Side-chain changes in a minibinder against Naegleria prefoldin subunit 6

The target was subunit 6 of the co-chaperone prefoldin from Naegleria, possibly represented here by only part of the full protein. The site comprised two target helices and the hairpin of strands between them.

Target sequence: MDPKLLNAIQQINAQQEEVNKISAEIQTQLAKQQSLQAQKNENENVKLEFDIVDESSGVEVYKLIGPVLVKQDFSEAKSNVDKRLEFIKKEVENTDKKIEELLQKKQTLEKSMVDISNWVQQRVAQIQQLQKK

Starting 68-residue binder: SDEILERIARAVRAALERGQRSRTLVVEPSPDGNTYLAVRFFLDDDGILFVFVYGDDPEDIERLLAVQ

Co-folded model of the target and the binder:
Amino acid sequence: MDPKLLNAIQQINAQQEEVNKISAEIQTQLAKQQSLQAQKNENENVKLEFDIVDESSGVEVYKLIGPVLVKQDFSEAKSNVDKRLEFIKKEVENTDKKIEELLQKKQTLEKSMVDISNWVQQRVAQIQQLQKK
Amino acid sequence: SDEILERIARAVRAALERGQRSRTLVVEPSPDGNTYLAVRFFLDDDGILFVFVYGDDPEDIERLLAVQ
Repeated sequence: MDPKLLNAIQQINAQQEEVNKISAEIQTQLAKQQSLQAQKNENENVKLEFDIVDESSGVEVYKLIGPVLVKQDFSEAKSNVDKRLEFIKKEVENTDKKIEELLQKKQTLEKSMVDISNWVQQRVAQIQQLQKK
Repeated sequence: SDEILERIARAVRAALERGQRSRTLVVEPSPDGNTYLAVRFFLDDDGILFVFVYGDDPEDIERLLAVQ
């Protein structure tokens, strides 16, 4: 077998393995993104409720701990939701950046694989023409 | 009172078992049927459950249910 043809085929196989690994990681990051977005939406709803309710209104806030409702300090509970939202927003941003990095890496490998595949097809056709003599 | 909180906790847990992650509920603190508390709860994916307990003002109850 032509040594350059063998090397090209081996390179395509190696790049396909890397694409498969990247694709699996993208799926992991997409699942994380969905979970983080759900967490963000739910915490935003809690924050909106805290923003609508005036602390002087007499509305009481509880957390359910096991079977028991435990009364919470209103301003402390509101502050903790704000801090938690800030953390979740940062995690969403980090996950989005990771997905974009992985997509770019995948696209670069796929372009290389197409280019090498085209060269392989042309080389096979050359060899077949030379063998007709 | 502890009995009212126990009724609220049961109503919230029942809604969670039905898959509701946030809801306005009307809880009847006594069996006379004319007194109600509006309760809004929110569950997040970290398992933190916030329960807002409003008073028994019928206009507030109607308003909270209409928003839902």

In the starting model, the binder's third strand paired with the target backbone at Glu60, Tyr62 and Leu64. Its first helix lay against the hairpin, while its second strand faced the target helix carrying Glu42, Val46 and Glu49. All structures and effects described here were computational predictions, and none was confirmed by experiment. Each trial was compared with the parent, meaning the best design up to that point.

Trial 1 made R13Y/D46L/F52P. Binder Arg13 had grazed target Leu64 and Pro67, Asp46 had formed a salt bridge with target Arg84, and Phe52 had rested against target Glu49, Phe50, Val59 and Val61. Computed binding went down sharply, and the binder could not be placed reliably. Proline was a plausible cause, since it removes an aromatic ring and fits poorly in a strand, but its effect was not isolated.

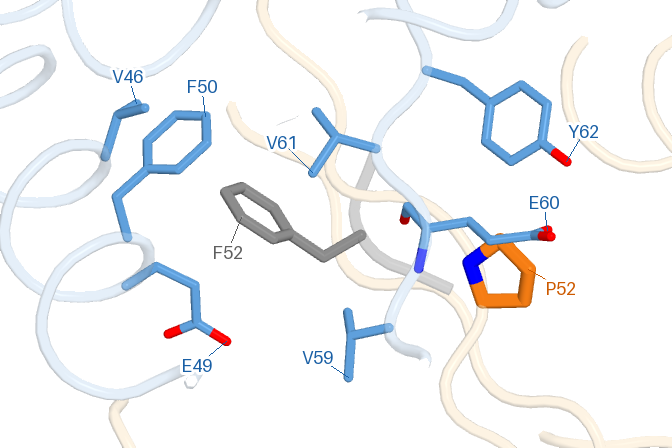
F52P laid onto the parent's pose, with the old side chain in gray, the new one in orange and target residues, including Glu49, Phe50, Val59 and Val61, in blue. In every panel, a dashed line is a polar contact in that particular model; only those that persist from model to model count as bonds in the text.

Trial 2 introduced D44V in the second strand, where Asp44 had formed a salt bridge with target Arg84. Predicted affinity was lower. No dependable complex emerged, suggesting that this parent relied on the charge pair.

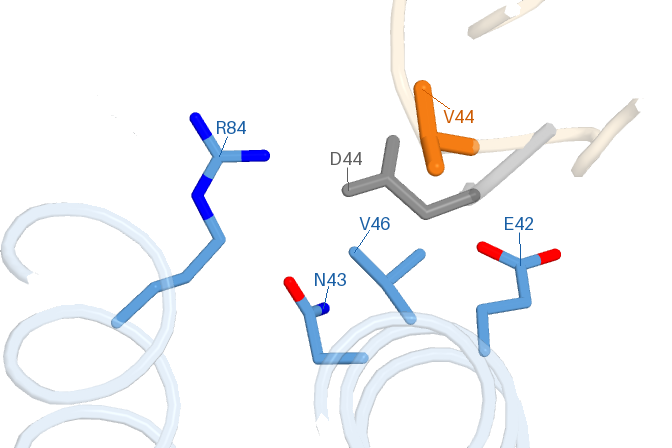
D44V beside target Glu42, Asn43, Val46 and Arg84.

In trial 3, L5A shortened a first-helix leucine that had lain against target Tyr62. The change was predicted to be damaging and left the binder's position uncertain. Alanine was probably too small to cover the tyrosine ring.

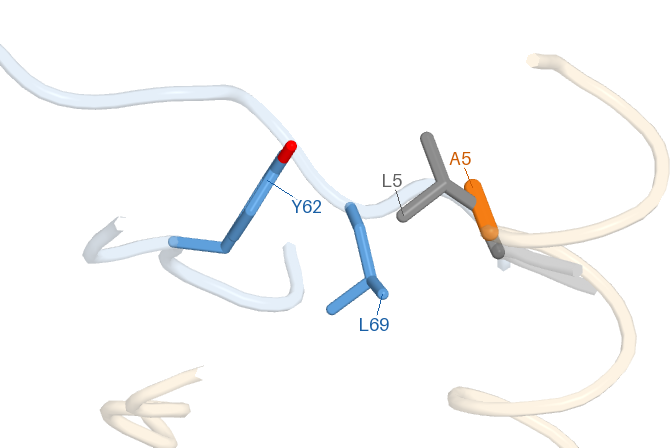
L5A with target Tyr62 and Leu69.

Trial 4 made A9L one helical turn further along, where Ala9 had touched target Leu69. Computed binding went up, and the variant became the parent. Leu9 reached both Leu64 and Leu69 of the target, although binder Ile8 lost contact with target Leu69, and binder Phe50 with target Phe50. Broader coverage of the hairpin's nonpolar face may have outweighed these losses.

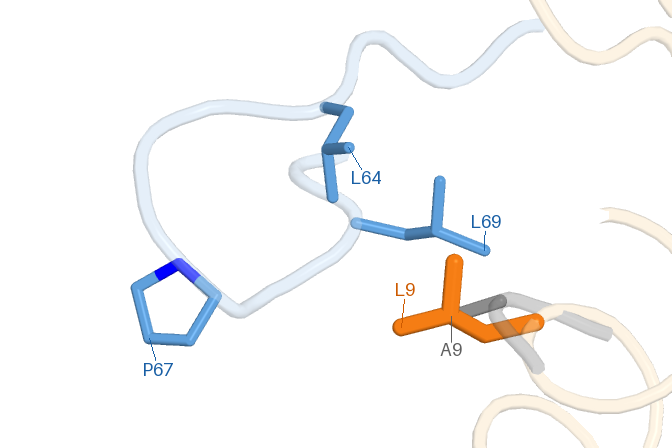
A9L with target Leu64, Pro67 and Leu69.

Trial 5 placed V51F in the third strand, where Val51 had hydrogen-bonded to the backbone of target Tyr62 and touched target Leu69. Predicted affinity was much lower, with no reliable bound arrangement. The ring probably lacked room between the binder's helix and the hairpin, which could have disturbed strand pairing.

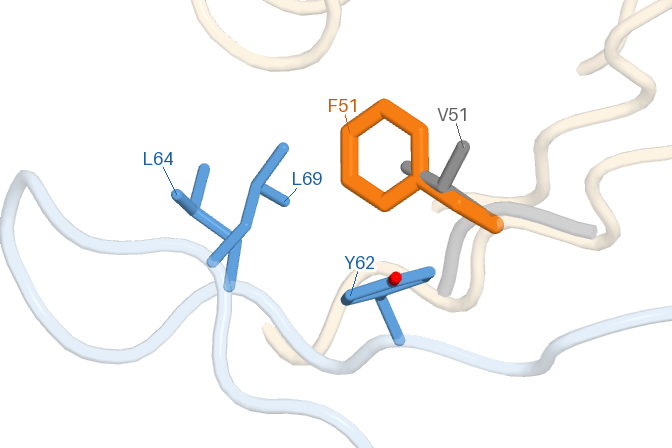
V51F with target Tyr62, Leu64 and Leu69.

Trial 6 combined D46E/L49I/F50W. In the binder, Asp46 had paired with target Arg84, Leu49 had made backbone and side-chain contact with target Leu64, and Phe50 had sat among target Val46, Lys63 and Val81. The combination was predicted to be advantageous, and all three changes were carried forward. Glu46 kept the salt bridge and also lay against Arg84, while Ile49 preserved the leucine's contacts. Trp50 reached further, adding target Phe50, Val61 and Ala77. Nearby, binder Asp45 exchanged its contacts with target Glu42 for a hydrogen bond to target Asn43 and a salt bridge with Arg84, and binder Ile8 regained target Leu69. The larger ring plausibly filled the pocket between the target's helices and strand more completely, but no single change could be credited.

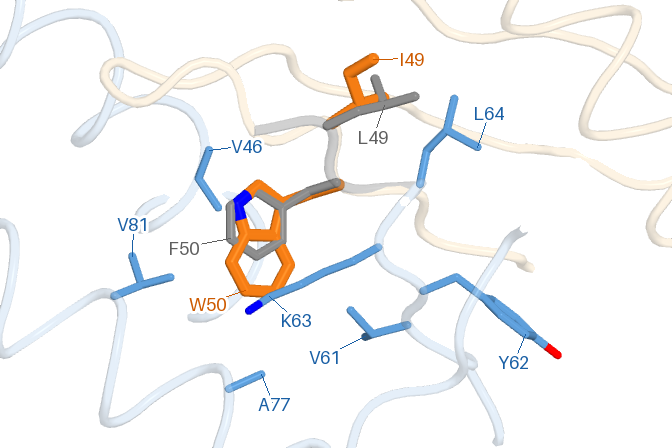
F50W and L49I among target Val46, Val61, Lys63, Leu64, Ala77 and Val81.

In trial 7, R13A removed a first-helix side chain that had hydrogen-bonded to the backbone of target Gly66. Computed binding was essentially unchanged, so the parent was retained. Ala13 made no persistent contact, while binder Leu5 gained target Leu69 and binder Leu9 gained target Pro67. The hydrogen bond was apparently either worth little or offset by this packing.

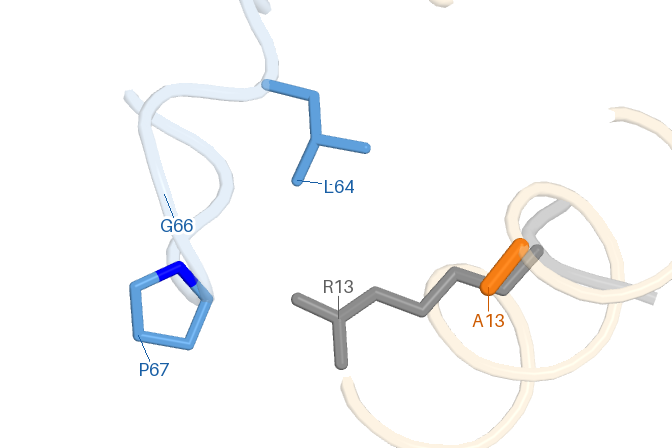
R13A near target Leu64, Gly66 and Pro67.

Trial 8 made D44V on the current parent, in which Asp44 only brushed target Glu42 and Val46. Predicted affinity was higher, and the change was kept. Val44 settled against target Glu42 and Asn43, and binder Phe52 gained target Val46. Binder Asp45 recovered its backbone hydrogen bond to Glu42, which also brought the two acids close, and left target Gln39; binder Glu46 stopped packing against target Arg84. The contrast with trial 2 probably reflected context. Asp44 had then been a partner of Arg84, but with Asp45 now in that role, position 44 was free to supply nonpolar contact.

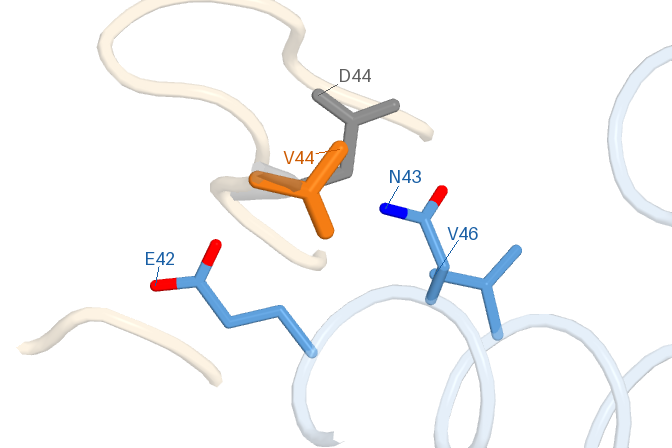
D44V with target Glu42, Asn43 and Val46.

Trial 9 introduced I49W at a third-strand residue that had engaged target Leu64 through both backbone and side chain. Computed binding went down steeply. Trp49 kept both interactions, while target Leu69 lost binder Val51 and gained binder Leu5. These modest shifts did not explain so large a drop, although the bulky ring may have strained the fit.

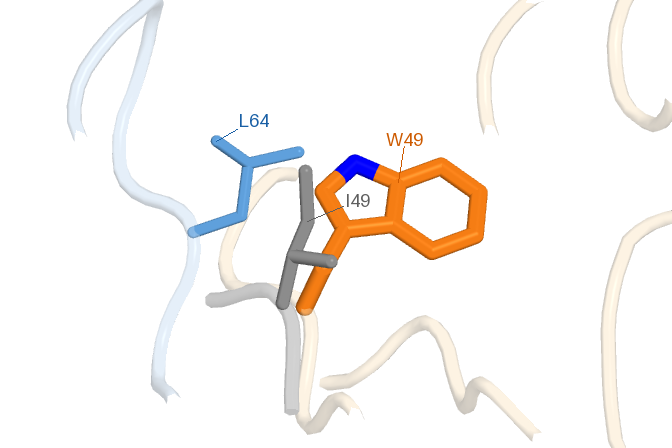
I49W beside target Leu64.

Trial 10 made L9A/E17D/V53I. Binder Leu9 had touched target Leu64, Glu17 in the first helix had no lasting target contact, and binder Val53 had paired with the backbone of target Glu60 while leaning on target Tyr62. Predicted affinity was about the same, and the parent stayed. Ile53 reproduced the valine's contacts, as might be expected of another beta-branched residue, and Asp17 remained uninvolved. Ala9 and binder Leu5 met target Leu69, binder Val12 met target Leu64, and binder Ile48 lost target Lys63.

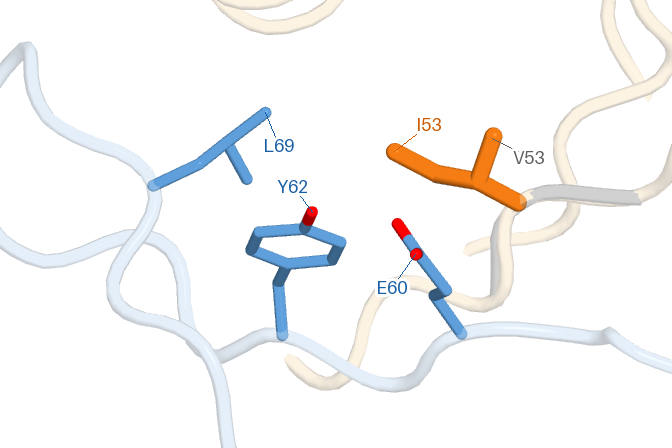
V53I with target Glu60, Tyr62 and Leu69.

Trial 11 tested L9A alone, again removing the leucine that had covered target Leu64. The reversal was predicted to be tolerated, without a gain, and was not adopted. Contacts shifted as in trial 10, with binder Val12 and Leu5 taking up the hairpin's leucines. The benefit seen in trial 4 thus seemed dispensable by this stage, perhaps because neighbors compensated and the interface had more support elsewhere.

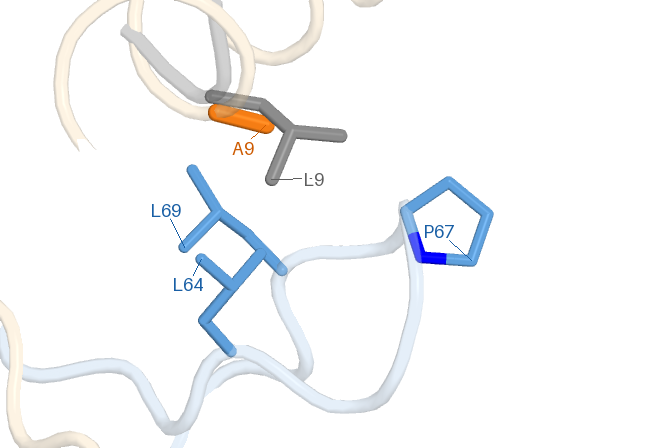
L9A with target Leu64, Pro67 and Leu69.

Trial 12 combined I8Q/R13V/R21W. In the binder's first helix, Ile8 had rested on target Leu69 and Arg13 had skimmed target Gly66 and Pro67, while loop residue Arg21 had formed a salt bridge with target Glu42. The set was predicted to be severely damaging, and no trustworthy complex was obtained. A polar group at a nonpolar contact and the loss of a charge pair were both credible causes, but could not be separated.

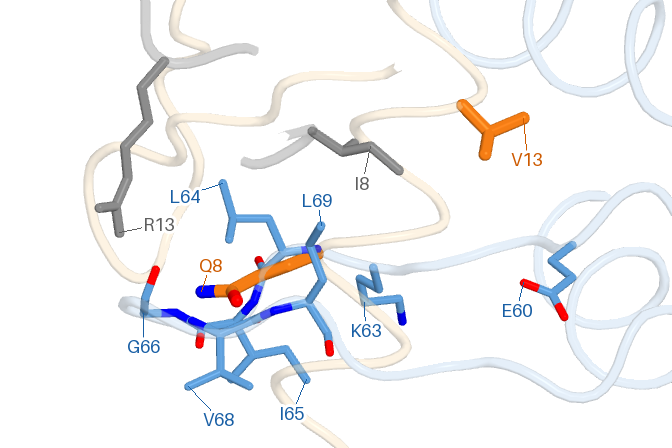
R13V and I8Q laid onto the parent's pose, near target Leu64, Ile65, Gly66, Val68 and Leu69.

Trial 13 made R13F/L43V/V44R. Binder Arg13 had lightly touched target Gly66 and Pro67, Leu43 had grazed target Glu42, and Val44 had lain against target Glu42 and Asn43. Predicted affinity was far lower. Phe13 contacted target Leu64 and Pro67, and Val43 remained marginal. Arg44 kept the valine's contacts and hydrogen-bonded to Asn43, but put its positive charge beside target Arg84; binder Phe52 also lost target Val46. Repulsion between the arginines was a likely explanation, though the other changes may have contributed.

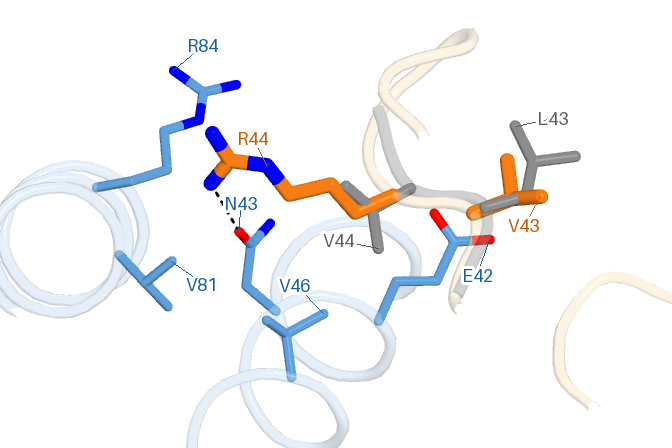
V44R and L43V with target Glu42, Asn43, Val46, Val81 and Arg84.

In trial 14, G55P replaced a glycine in the loop after the third strand, which had made no stable target contact. Computed binding held level, and the change was not kept. Pro55 touched target Gly58 and Val59, but this contact at the rim of the site apparently added little.

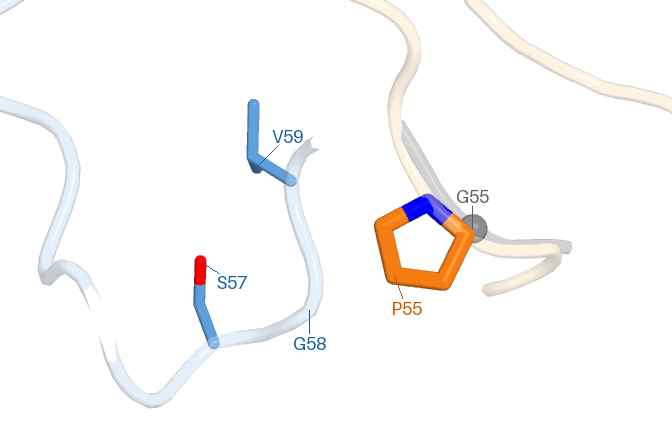
G55P beside target Ser57, Gly58 and Val59.

Trial 15 combined I48T/I49V/R63I. Binder Ile48 had lain along target Lys63, Ile49 had paired with target Leu64, and binder Arg63 in the second helix had no regular target partner. The changes were predicted to be tolerated but no better, leaving the parent in place. Thr48 and Val49 preserved the earlier contacts, and Ile63 made none. Both strand replacements were beta-branched, which probably helped maintain the backbone geometry.

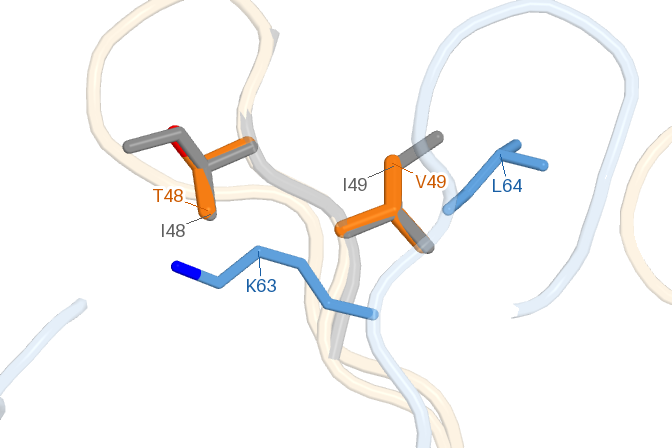
I49V and I48T with target Lys63 and Leu64.

Trial 16 made L9A/R13Y/F52W. Binder Leu9 had touched target Leu64, Arg13 had brushed the hairpin turn, and Phe52 had sat among target Val46, Glu49, Phe50, Val59 and Val61. Predicted affinity was comparable to that of the parent, which was retained. Trp52 traded target Val46 and Val59 for target Val53 and Phe74. Tyr13 lay against target Leu64 and Gly66 and hydrogen-bonded to the Gly66 backbone, while Ala9 made only glancing contacts. Position 52 seemed able to accommodate either ring, and tolerance of Tyr13 here made it a less likely cause of the drop in trial 1.

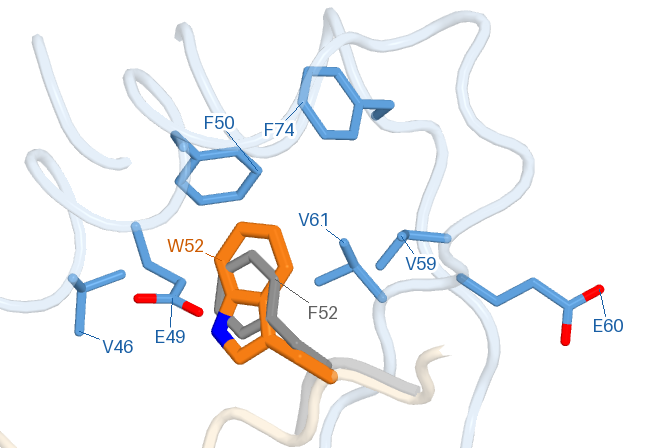
F52W among target Val46, Glu49, Phe50, Val59, Val61 and Phe74.

Trial 17 introduced P58Q in the binder's second helix, where Pro58 had no sustained contact with the target. Computed binding hardly moved, and the parent stayed. Gln58 likewise found no partner, presumably because it lay too far from the site.

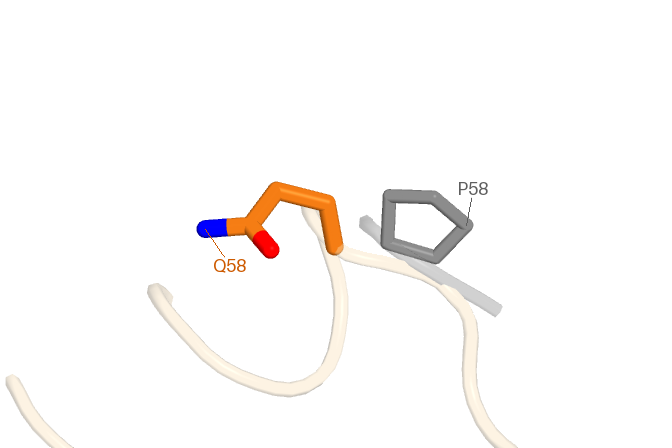
P58Q, with no target residue near enough to be drawn.

In trial 18, I48A trimmed the third-strand residue that had rested on target Lys63. Predicted affinity was similar, and the change was not carried forward. Ala48 only grazed the lysine, suggesting, as had the loss of this contact in earlier variants, that it contributed little.

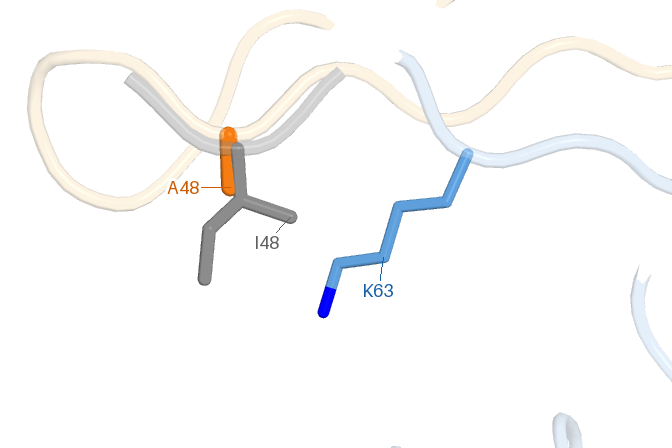
I48A beside target Lys63.

Trial 19 made Y54H at a loop residue that had hydrogen-bonded to target Glu49 and touched target Val53 and Val59. The change was predicted to be tolerated, with no advantage over the parent. His54 kept the hydrogen bond and the Val59 contact but lost target Val53, so a smaller polar ring appeared sufficient.

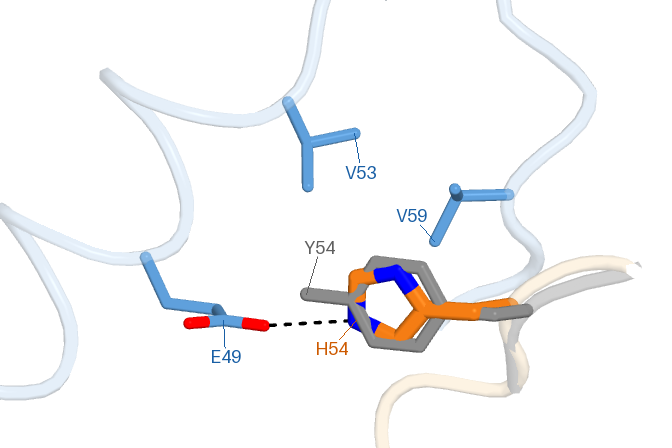
Y54H with target Glu49, Val53 and Val59.

The best design overall came from trial 8 and carried A9L/D44V/D46E/L49I/F50W. Its predicted affinity was much higher than that of the starting binder, and its interface was modelled with confidence.

Final binder sequence: SDEILERILRAVRAALERGQRSRTLVVEPSPDGNTYLAVRFFLVDEGIIWVFVYGDDPEDIERLLAVQ

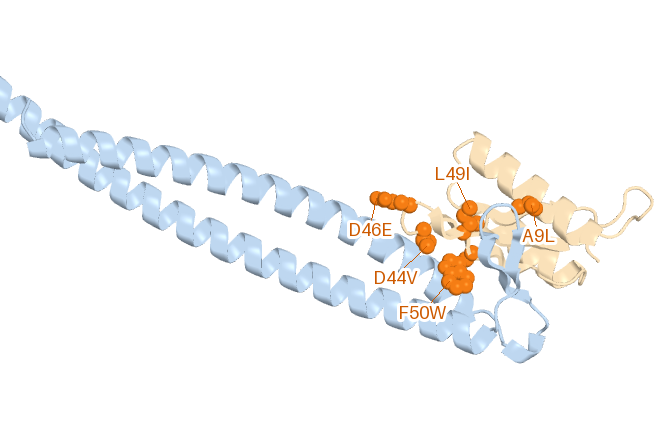
The whole final complex, with the target in pale blue, the binder in pale orange and the side chains that differ from the start as orange spheres.

Taken together, the predictions favored a binder strand whose positions 49, 51 and 53 paired with the backbone of target Leu64, Tyr62 and Glu60. Compact aliphatic side chains suited these positions, whereas Trp49 and Phe51 were each predicted to be highly damaging. Large rings were better placed on the strand's other face, toward target Val46, Phe50 and Val61: tryptophan at 50, which arrived together with other changes, and phenylalanine or tryptophan at 52. The first helix supplied nonpolar cover for the hairpin through Leu5, Ile8 and Leu9. Shortening Leu5 lowered computed binding, while leucine at 9 helped only in the early design.

At the polar edge, the favored design paired binder Asp45 with target Arg84, binder Arg21 with target Glu42, and binder Arg40 and Tyr54 with target Glu49. Valine was favored at 44 only in a parent where that position no longer paired with Arg84. Binder positions 13, 17, 48, 54, 55, 58 and 63 accepted at least some substitution. Beyond bulky rings at 49 and 51, the predictions argued against proline at 52, a positive charge at 44, a polar residue at 8 and removal of the charge at 21 or 46, although each of these was tested only in combination.